# Designing a minibinder for the Snt2 BAH domain

How can one small protein satisfy exposed backbone, aromatic patches and scattered charges at once? That is the problem posed by this site on the BAH domain of Snt2, an E3 ubiquitin-protein ligase from Saccharomyces cerevisiae.

Target sequence: VLLSANDTIYMISEPAGEPYYVGRVVNFVSKPEFSNTIHEAIKTTSVFPAKFFQVRMNWFYRPRDIQEHVNTFNPRLVYASLHQDICPISSYRGKCSIFHKDEVFDVLPNEKECIIRPNIFYFDELFDRYTLKYYKVY

Starting binder: RRPIFAEDPNSVTKIEFDLLTLLRAKVLELAEANMTPEQRAARERRQRRGPRRGPPEEGEEPGEPSLAELRELLRAAAETGDPEFEAIRRRYQ

Here is the predicted structure of the unmutated complex.
């Protein structure tokens, strides 16, 4: 698979049976056992064997991830966050799109297609998991 | 040209969100670089991945900056003209 920084992607959920996690690639992290070799190679190419790398993900939260009372009618709504994890590349499950709410109509012809189109998400708030506060994003 | 920092402390701009994301990654990278092999192995055993709310479990993420602290660091970098910050800002503006 070909991944780059700023790609928005799905990752396998834990435990299985829940919707895939949604996030944005921040950068790639060499595995400790290969750090010296990979450090040199990263400077020369953005395409490198997955076995040497992990991916640093910045998560977007689904409403169910926050455990507030969930509006199940809106499967496209997510919340930005500053929550990051290092994940194996093997957890990757596909690409998606994440737009700020103000910009989502620039890519869809109308409001109804936003709800119908799979793999498109939007946000207008950032959730801080430590304080449980929401910040408006504009 | 849009402002980098939100006027309202309960808001962030889109650019600010992107910059905070990169700043947090940098903070985590520095912490990871200072881990002993034993600390690194312990983290691998405990690591849970994915969105979750609430404070980290004991030993999961020691002493990380709050959102407020990250915003202060970002503002300080902007005020001092930090070269890394300026390079990133230019990319996003």
């Amino acid at each position: 698979v070909l991944l780059s920084a700023n790609d928005t992607i799905y990752m396998i959920s834990e435990p299985a049976g829940e919707p895939y996690y949604v996030g944005r690639v921040v950068n790639f992290v060499s595995k400790p056992e290969f750090s010296n070799t990979i450090h040199e190679a990263i400077k020369t190419t953005s395409v490198f064997p997955a076995k040497f790398f992990q991916v640093r993900m910045n998560w977007f939260y689904r409403p169910r991830d926050i455990q507030e009372h969930v509006n199940t009618f809106n499967p496209r709504l997510v919340y930005a966050s500053l929550h990051q994890d290092i994940c194996p590349i093997s957890s990757y499950r596909g690409k998606c799109s994440i737009f700020h709410k103000d910009e989502v109509f620039d890519v869809l012809p109308n409001e109804k297609e936003c709800i119908i189109r799979p793999n498109i998400f939007y946000f207008d708030e950032l959730f801080d998991r430590y304080t449980l506060k929401y910040y408006k994003v504009y | 040209r849009r402002p980098i920092f939100a006027e309202d402390p309960n808001s962030v701009t889109k650019i600010e969100f992107d910059l905070l994301t990169l700043l947090r990654a940098k903070v985590l990278e520095l912490a990871e670089a200072n881990m002993t092999p034993e600390q690194r192995a312990a983290r691998e055993r405990r690591q849970r991945r994915g969105p979750r709310r609430g404070p980290p479990e004991e030993g999961e993420e020691p002493g990380e900056p709050s959102l407020a602290e990250l915003r202060e660091l970002l503002r300080a970098a902007a005020e001092t003209g930090d070269p890394e910050f300026e390079a990133i800002r230019r990319r996003y503006q």

All structures and changes in binding here are computed by a model rather than measured. Each design makes swaps in the parent sequence, the best binder so far. Residues belong to the binder unless marked as the target's.

## Proline 9, threonine 13 and threonine 21 to methionine; arginine 40 to leucine

Q: Pro9 grazes target Tyr135, Thr13 meets target Tyr138, and Thr21 contacts target Asn58 and Gln84. Arg40 has no steady partner. What do these greasy replacements do?

A: They are predicted to be very harmful. No reliable pose emerges, so contacts cannot explain why.

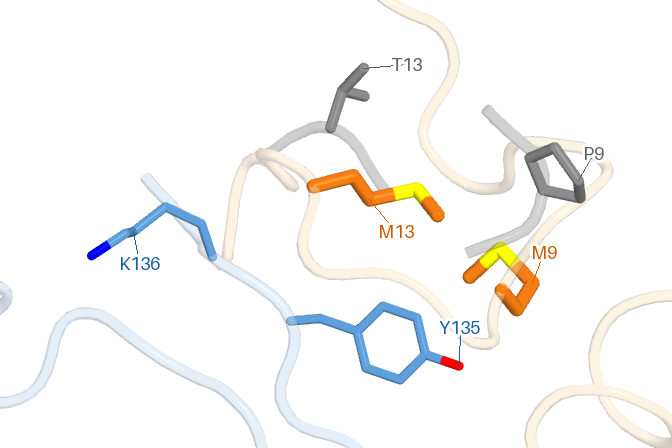
Proline 9 and threonine 13 to methionine near target Tyr135 and Lys136, with the parent superposed, old side chains gray, new ones orange and target residues blue. Each close-up shows one of several predicted models, with close polar atoms joined by dashes; a bond that most other predictions lack is treated as absent in the text.

## Glycine 50 and arginine 53 to proline; glutamate 61 to alanine

Q: Gly50 hydrogen-bonds to target Asp85, Arg53 contacts target Ile66 and Phe127, and Glu61 is unengaged. How does a stiffer loop fare?

A: The swaps are predicted to be harmless, without gain, so the parent stays. Pro50 finds target residues including Glu14 and Tyr21, and Pro53 meets target Tyr61 and Asp65, perhaps offsetting lost bonds.

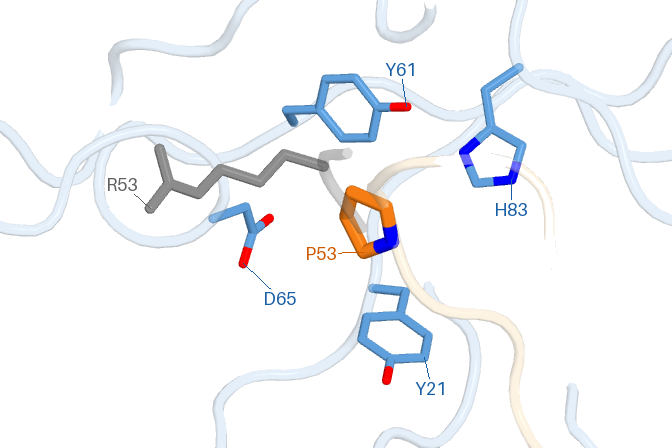
Arginine 53 to proline near target Tyr61 and Asp65, parent superposed.

## Alanine 6 to tryptophan; proline 51 to threonine; proline 56 to phenylalanine

Q: Ala6 touches target Tyr138, Pro51 nestles against target Tyr21, Trp59, Tyr61 and Asp65, and Pro56 meets target Tyr130. What follows from changing these loop residues?

A: Severe harm is predicted, and the binder's placement becomes uncertain. Losing Pro51's fit among aromatic rings is one plausible cause.

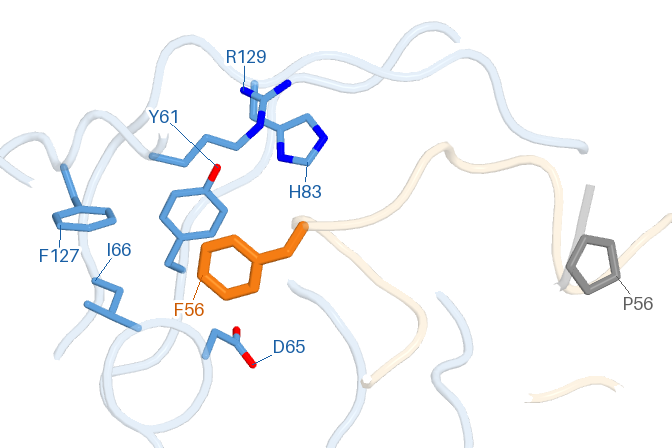
Proline 56 to phenylalanine with target Phe127 and Arg129, parent superposed.

## Alanine 6 to serine; serine 66 to proline

Q: In the loops, Ala6 rests on target Tyr138 and Ser66 lacks a partner. Do these swaps matter?

A: They are predicted to be neutral and are dropped. Ser6 hydrogen-bonds to target Tyr138, but binder Arg24 leaves target Leu82, possibly cancelling any gain.

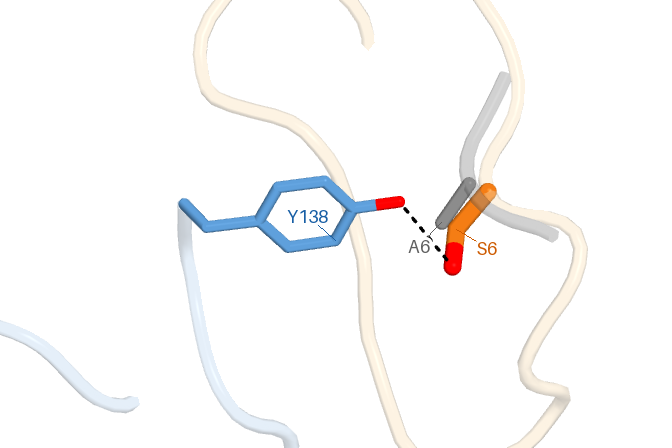
Alanine 6 to serine beside target Tyr138.

## Threonine 13 to serine; serine 66 to proline

Q: Strand residue Thr13 lies against target Tyr138. What if it loses its methyl while unengaged Ser66 becomes proline?

A: The pair is predicted to be harmless, leaving the parent in place. Both new residues only brush the target, suggesting the methyl contributes little.

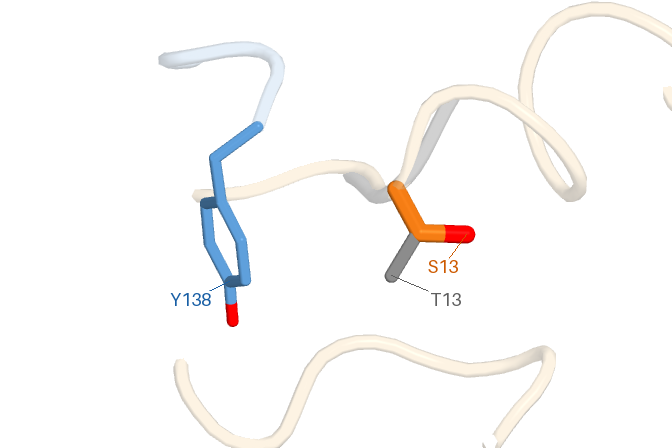
Threonine 13 to serine beside target Tyr138.

## Serine 11 to glutamate; glutamine 47 to phenylalanine; glycine 50 to tryptophan

Q: Strand residue Ser11 touches target Lys136 and Tyr138. In the loop, Gln47 grazes target Ile86 and Gly50 bonds to target Asp85. What does added bulk do?

A: The predicted effect is neutral, and the parent remains. Both new rings reach target Trp59, but Arg49 loses its bond to target Ile86, perhaps an even trade.

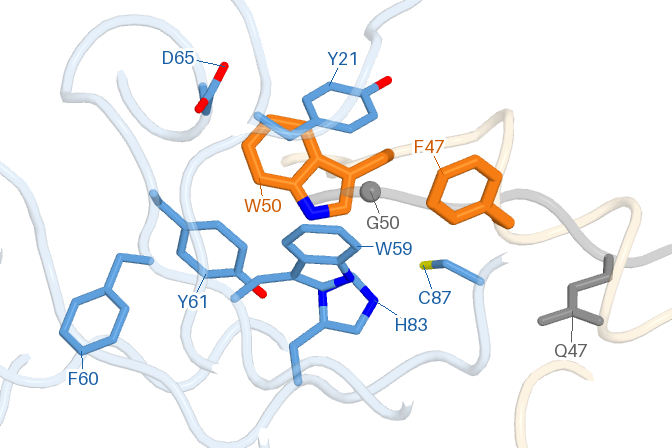
Glutamine 47 to phenylalanine and glycine 50 to tryptophan near target Trp59 and Tyr61.

## Threonine 13 to serine; arginines 45 and 53 to alanine; serine 66 to proline

Q: Thr13 meets target Tyr138, and Arg53 contacts target Ile66 and Phe127. Arg45 and Ser66 have no steady partners. How does this combination fare?

A: It is predicted to be helpful and becomes the parent sequence. Ala53 still touches target Phe127. Since Ser13 with Pro66 was neutral, removing the arginines probably matters, perhaps by reducing positive charge near target Arg129.

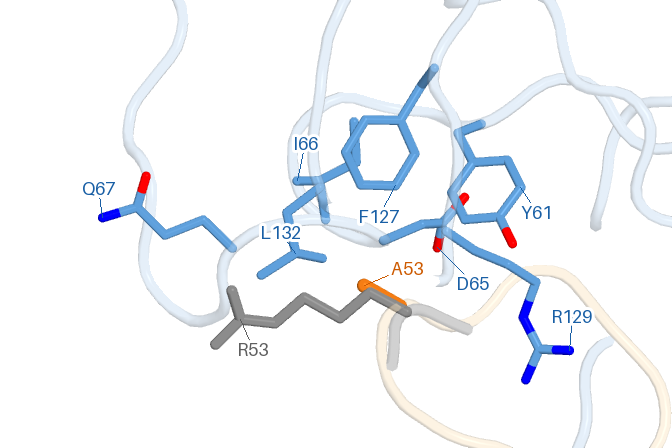
Arginine 53 to alanine near target Ile66, Phe127 and Arg129.

## Leucine 28 to lysine; glutamate 29 to threonine; arginine 52 to leucine

Q: On the first helix, Leu28 touches target Gln84 and Glu29 bonds to target Asn27. Arg52's backbone bonds to target Tyr61 and the like-charged target Arg129. What does redistributing charge do?

A: The prediction is that it is probably harmful. Thr29 bonds to target Arg56, but Leu52 makes little contact and Gly54 loses its bond to target Arg129, suggesting a loosened loop.

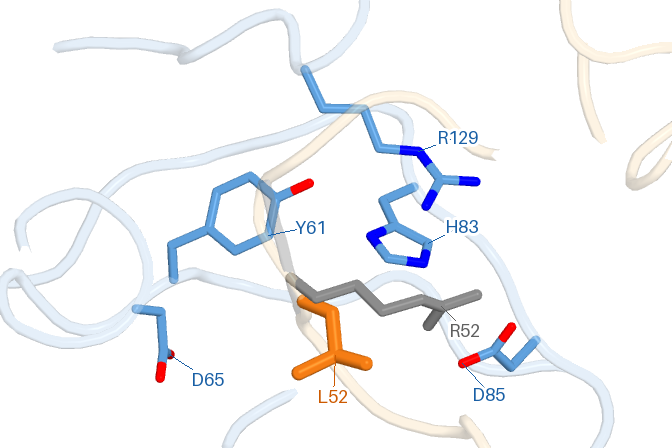
Arginine 52 to leucine near target Tyr61, His83 and Arg129.

## Glutamate 32 to lysine; arginine 49 to tryptophan

Q: Helical Glu32 pairs with target Arg56, while loop residue Arg49 contacts target Glu14, Ile86, Cys87 and Pro88. What do a charge reversal and an indole bring?

A: Together they are predicted to be harmless but no better, so neither is kept. Trp49 spreads across a patch including target Tyr21 and Trp59, possibly compensating for the lost salt bridge.

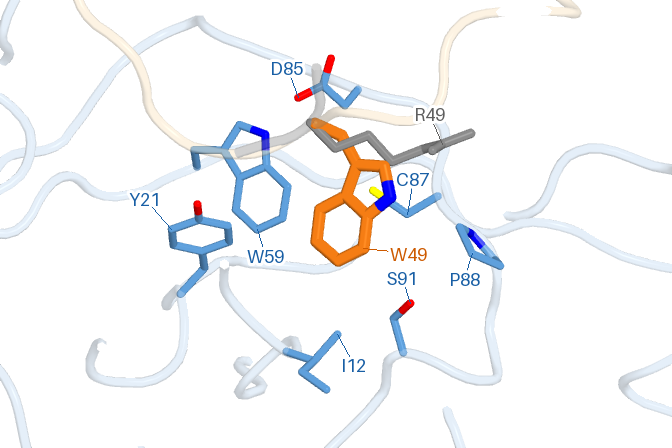
Arginine 49 to tryptophan near target Tyr21, Trp59 and Pro88.

## Leucine 28 to glutamate; alanine 53 to tyrosine; glycine 63 to methionine

Q: Leu28 rests on target Gln84, Ala53 on target Phe127, and loop residue Gly63 skims target Tyr130. What is the outcome?

A: This design is predicted to be harmful. Glu28 leaves target Gln84, and Tyr53 shifts to target His83 and Arg129. Its bulk may displace the loop, which loses bonds to target Tyr61 and Ile86.

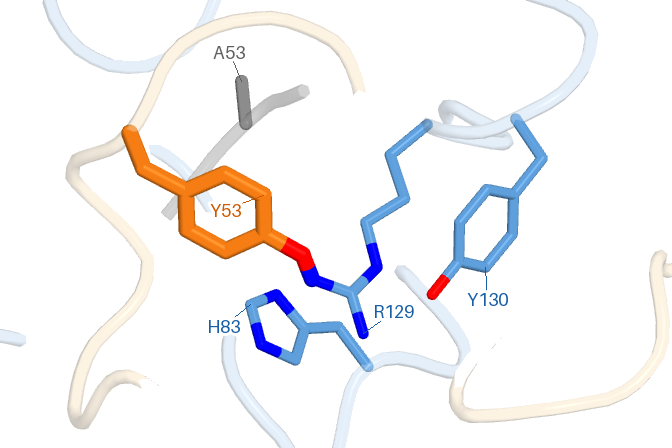
Alanine 53 to tyrosine near target His83 and Arg129, parent superposed.

## Serine 13 to threonine; threonine 21 to isoleucine; glycine 50 to proline

Q: Ser13 touches target Tyr138, helical Thr21 contacts target Asn58 and Gln84, and Gly50 bonds to target Asp85. How is the extra hydrocarbon received?

A: The model predicts harm. Ile21 adds contacts with target Arg24 and Val26, but the loop loses bonds to target Asp85 and Ile86. Isoleucine may suit its partly polar surroundings poorly, or proline may distort this parent's loop.

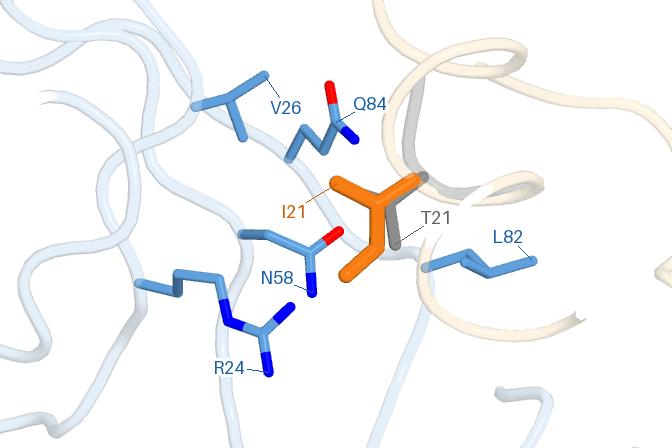
Threonine 21 to isoleucine near target Arg24, Val26 and Asn58.

## Serine 11 to valine; arginine 24 to glutamine

Q: Ser11 lies against target Tyr138, and the binder's helical Arg24 against target Gln84. What do these swaps change?

A: They are predicted to be slightly helpful and are carried forward. Both contacts persist, and Gln24 hydrogen-bonds to target Leu82's backbone. That bond or valine's preference for strands could contribute.

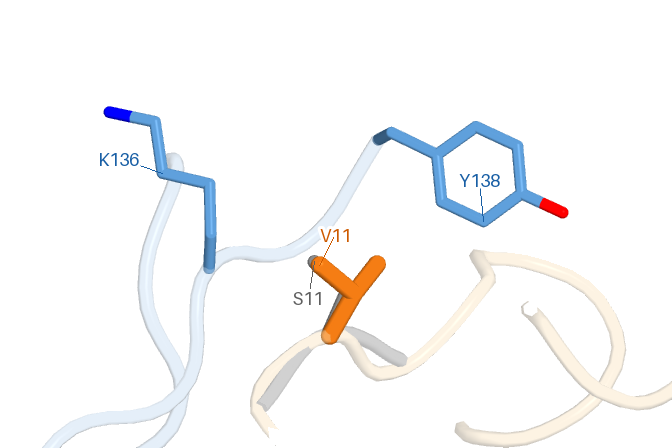
Serine 11 to valine near target Lys136 and Tyr138.

## Phenylalanine 17 to leucine; glycine 50 to proline

Q: Helical Phe17 sits among target Phe60, Ala80, Leu82, Phe123 and Leu126, while Gly50 bonds to target Asp85. How does this pair fare?

A: It is predicted to be very harmful. Leu17 reaches target Val137 but loses target Phe60, Ala80 and Leu82, suggesting an underfilled pocket. Pro50, now against target Glu14, may share responsibility.

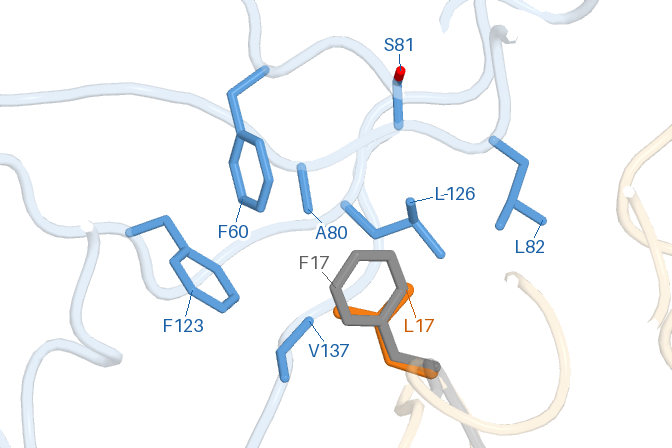
Phenylalanine 17 to leucine among target Phe60, Leu82 and Phe123.

## Serine 13 to threonine; glutamate 29 to alanine; alanine 53 to proline

Q: Ser13 skims target Val137 and Tyr138, Glu29 bonds to target Asn27, and Ala53 touches target Phe127. What happens?

A: The swaps are predicted to be harmless, with no gain to carry forward. Pro53 keeps its contact with target Phe127, and Glu29's lost bond appears dispensable.

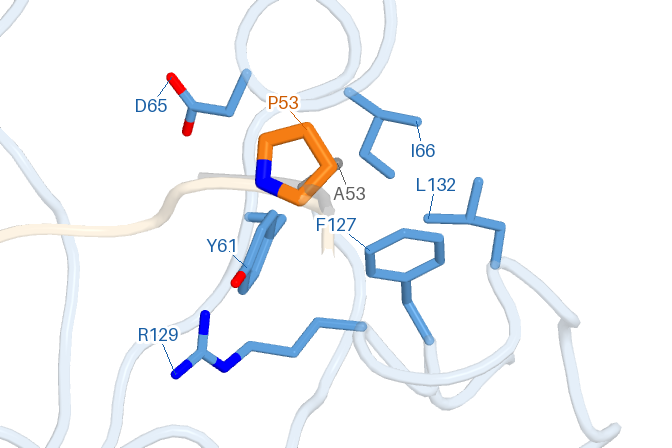
Alanine 53 to proline near target Ile66 and Phe127.

## Proline 65 to leucine; alanine 68 to glutamate; alanine 78 to leucine

Q: Loop residue Pro65 grazes target Tyr130, while Ala68 and Ala78 on the third helix lack steady contacts. What do larger side chains do?

A: They are predicted to be helpful and are kept. Glu68 hydrogen-bonds to target Tyr135, Pro66 settles against target Tyr130, and Leu67 reaches target Leu82. The helix may sit better, though no swap is tested alone.

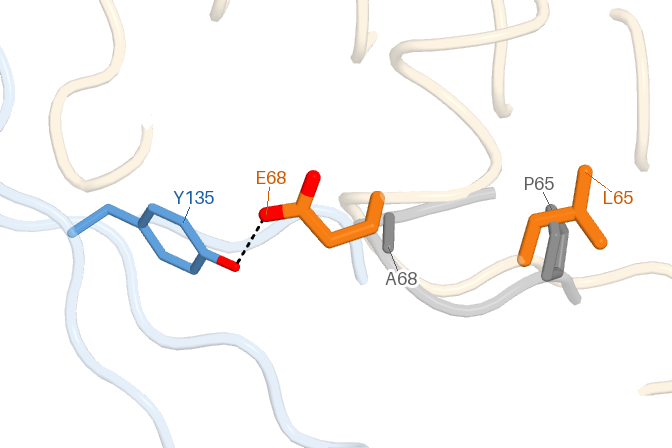
Proline 65 to leucine and alanine 68 to glutamate, with target Tyr135.

## What this target wants

That last design is the best overall, predicted to bind far better than the start. It carries Val11, Ser13, Gln24, Ala45, Ala53, Leu65, Pro66, Glu68 and Leu78.

Final binder: RRPIFAEDPNVVSKIEFDLLTLLQAKVLELAEANMTPEQRAAREARQRRGPRAGPPEEGEEPGELPLEELRELLRAALETGDPEFEAIRRRYQ

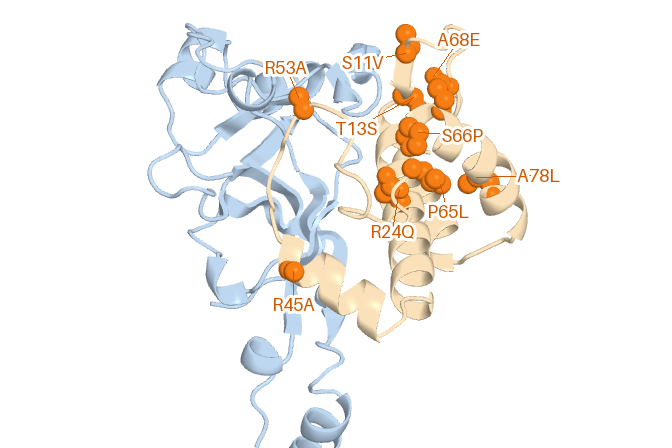
The final complex, with target pale blue, binder pale orange and changed side chains as orange spheres.

The predictions favor backbone pairing from Asn10, Val12 and Lys14 to target Lys136 and Tyr138, followed by a helix that puts a large aromatic, Phe17, into the hydrophobic pocket. Around it, Lys14 and Asp18 form salt bridges with target Glu103 and Arg24. Small polar Thr21, neutral Gln24 and nonpolar Leu28 suit the surface near target Gln84.

In the loop, the predictions favor Pro51 against the target's aromatic rings, intact backbone hydrogen bonds, and a compact residue at position 53. On the third helix, they favor nonpolar Leu67 and a hydrogen-bond acceptor at position 68.

Designs that shrink Phe17, make position 21 greasy, charge position 28, replace Pro51 or put tyrosine at position 53 are disfavored, although each change is tested only alongside others. Extra contacts alone do not ensure better predicted binding.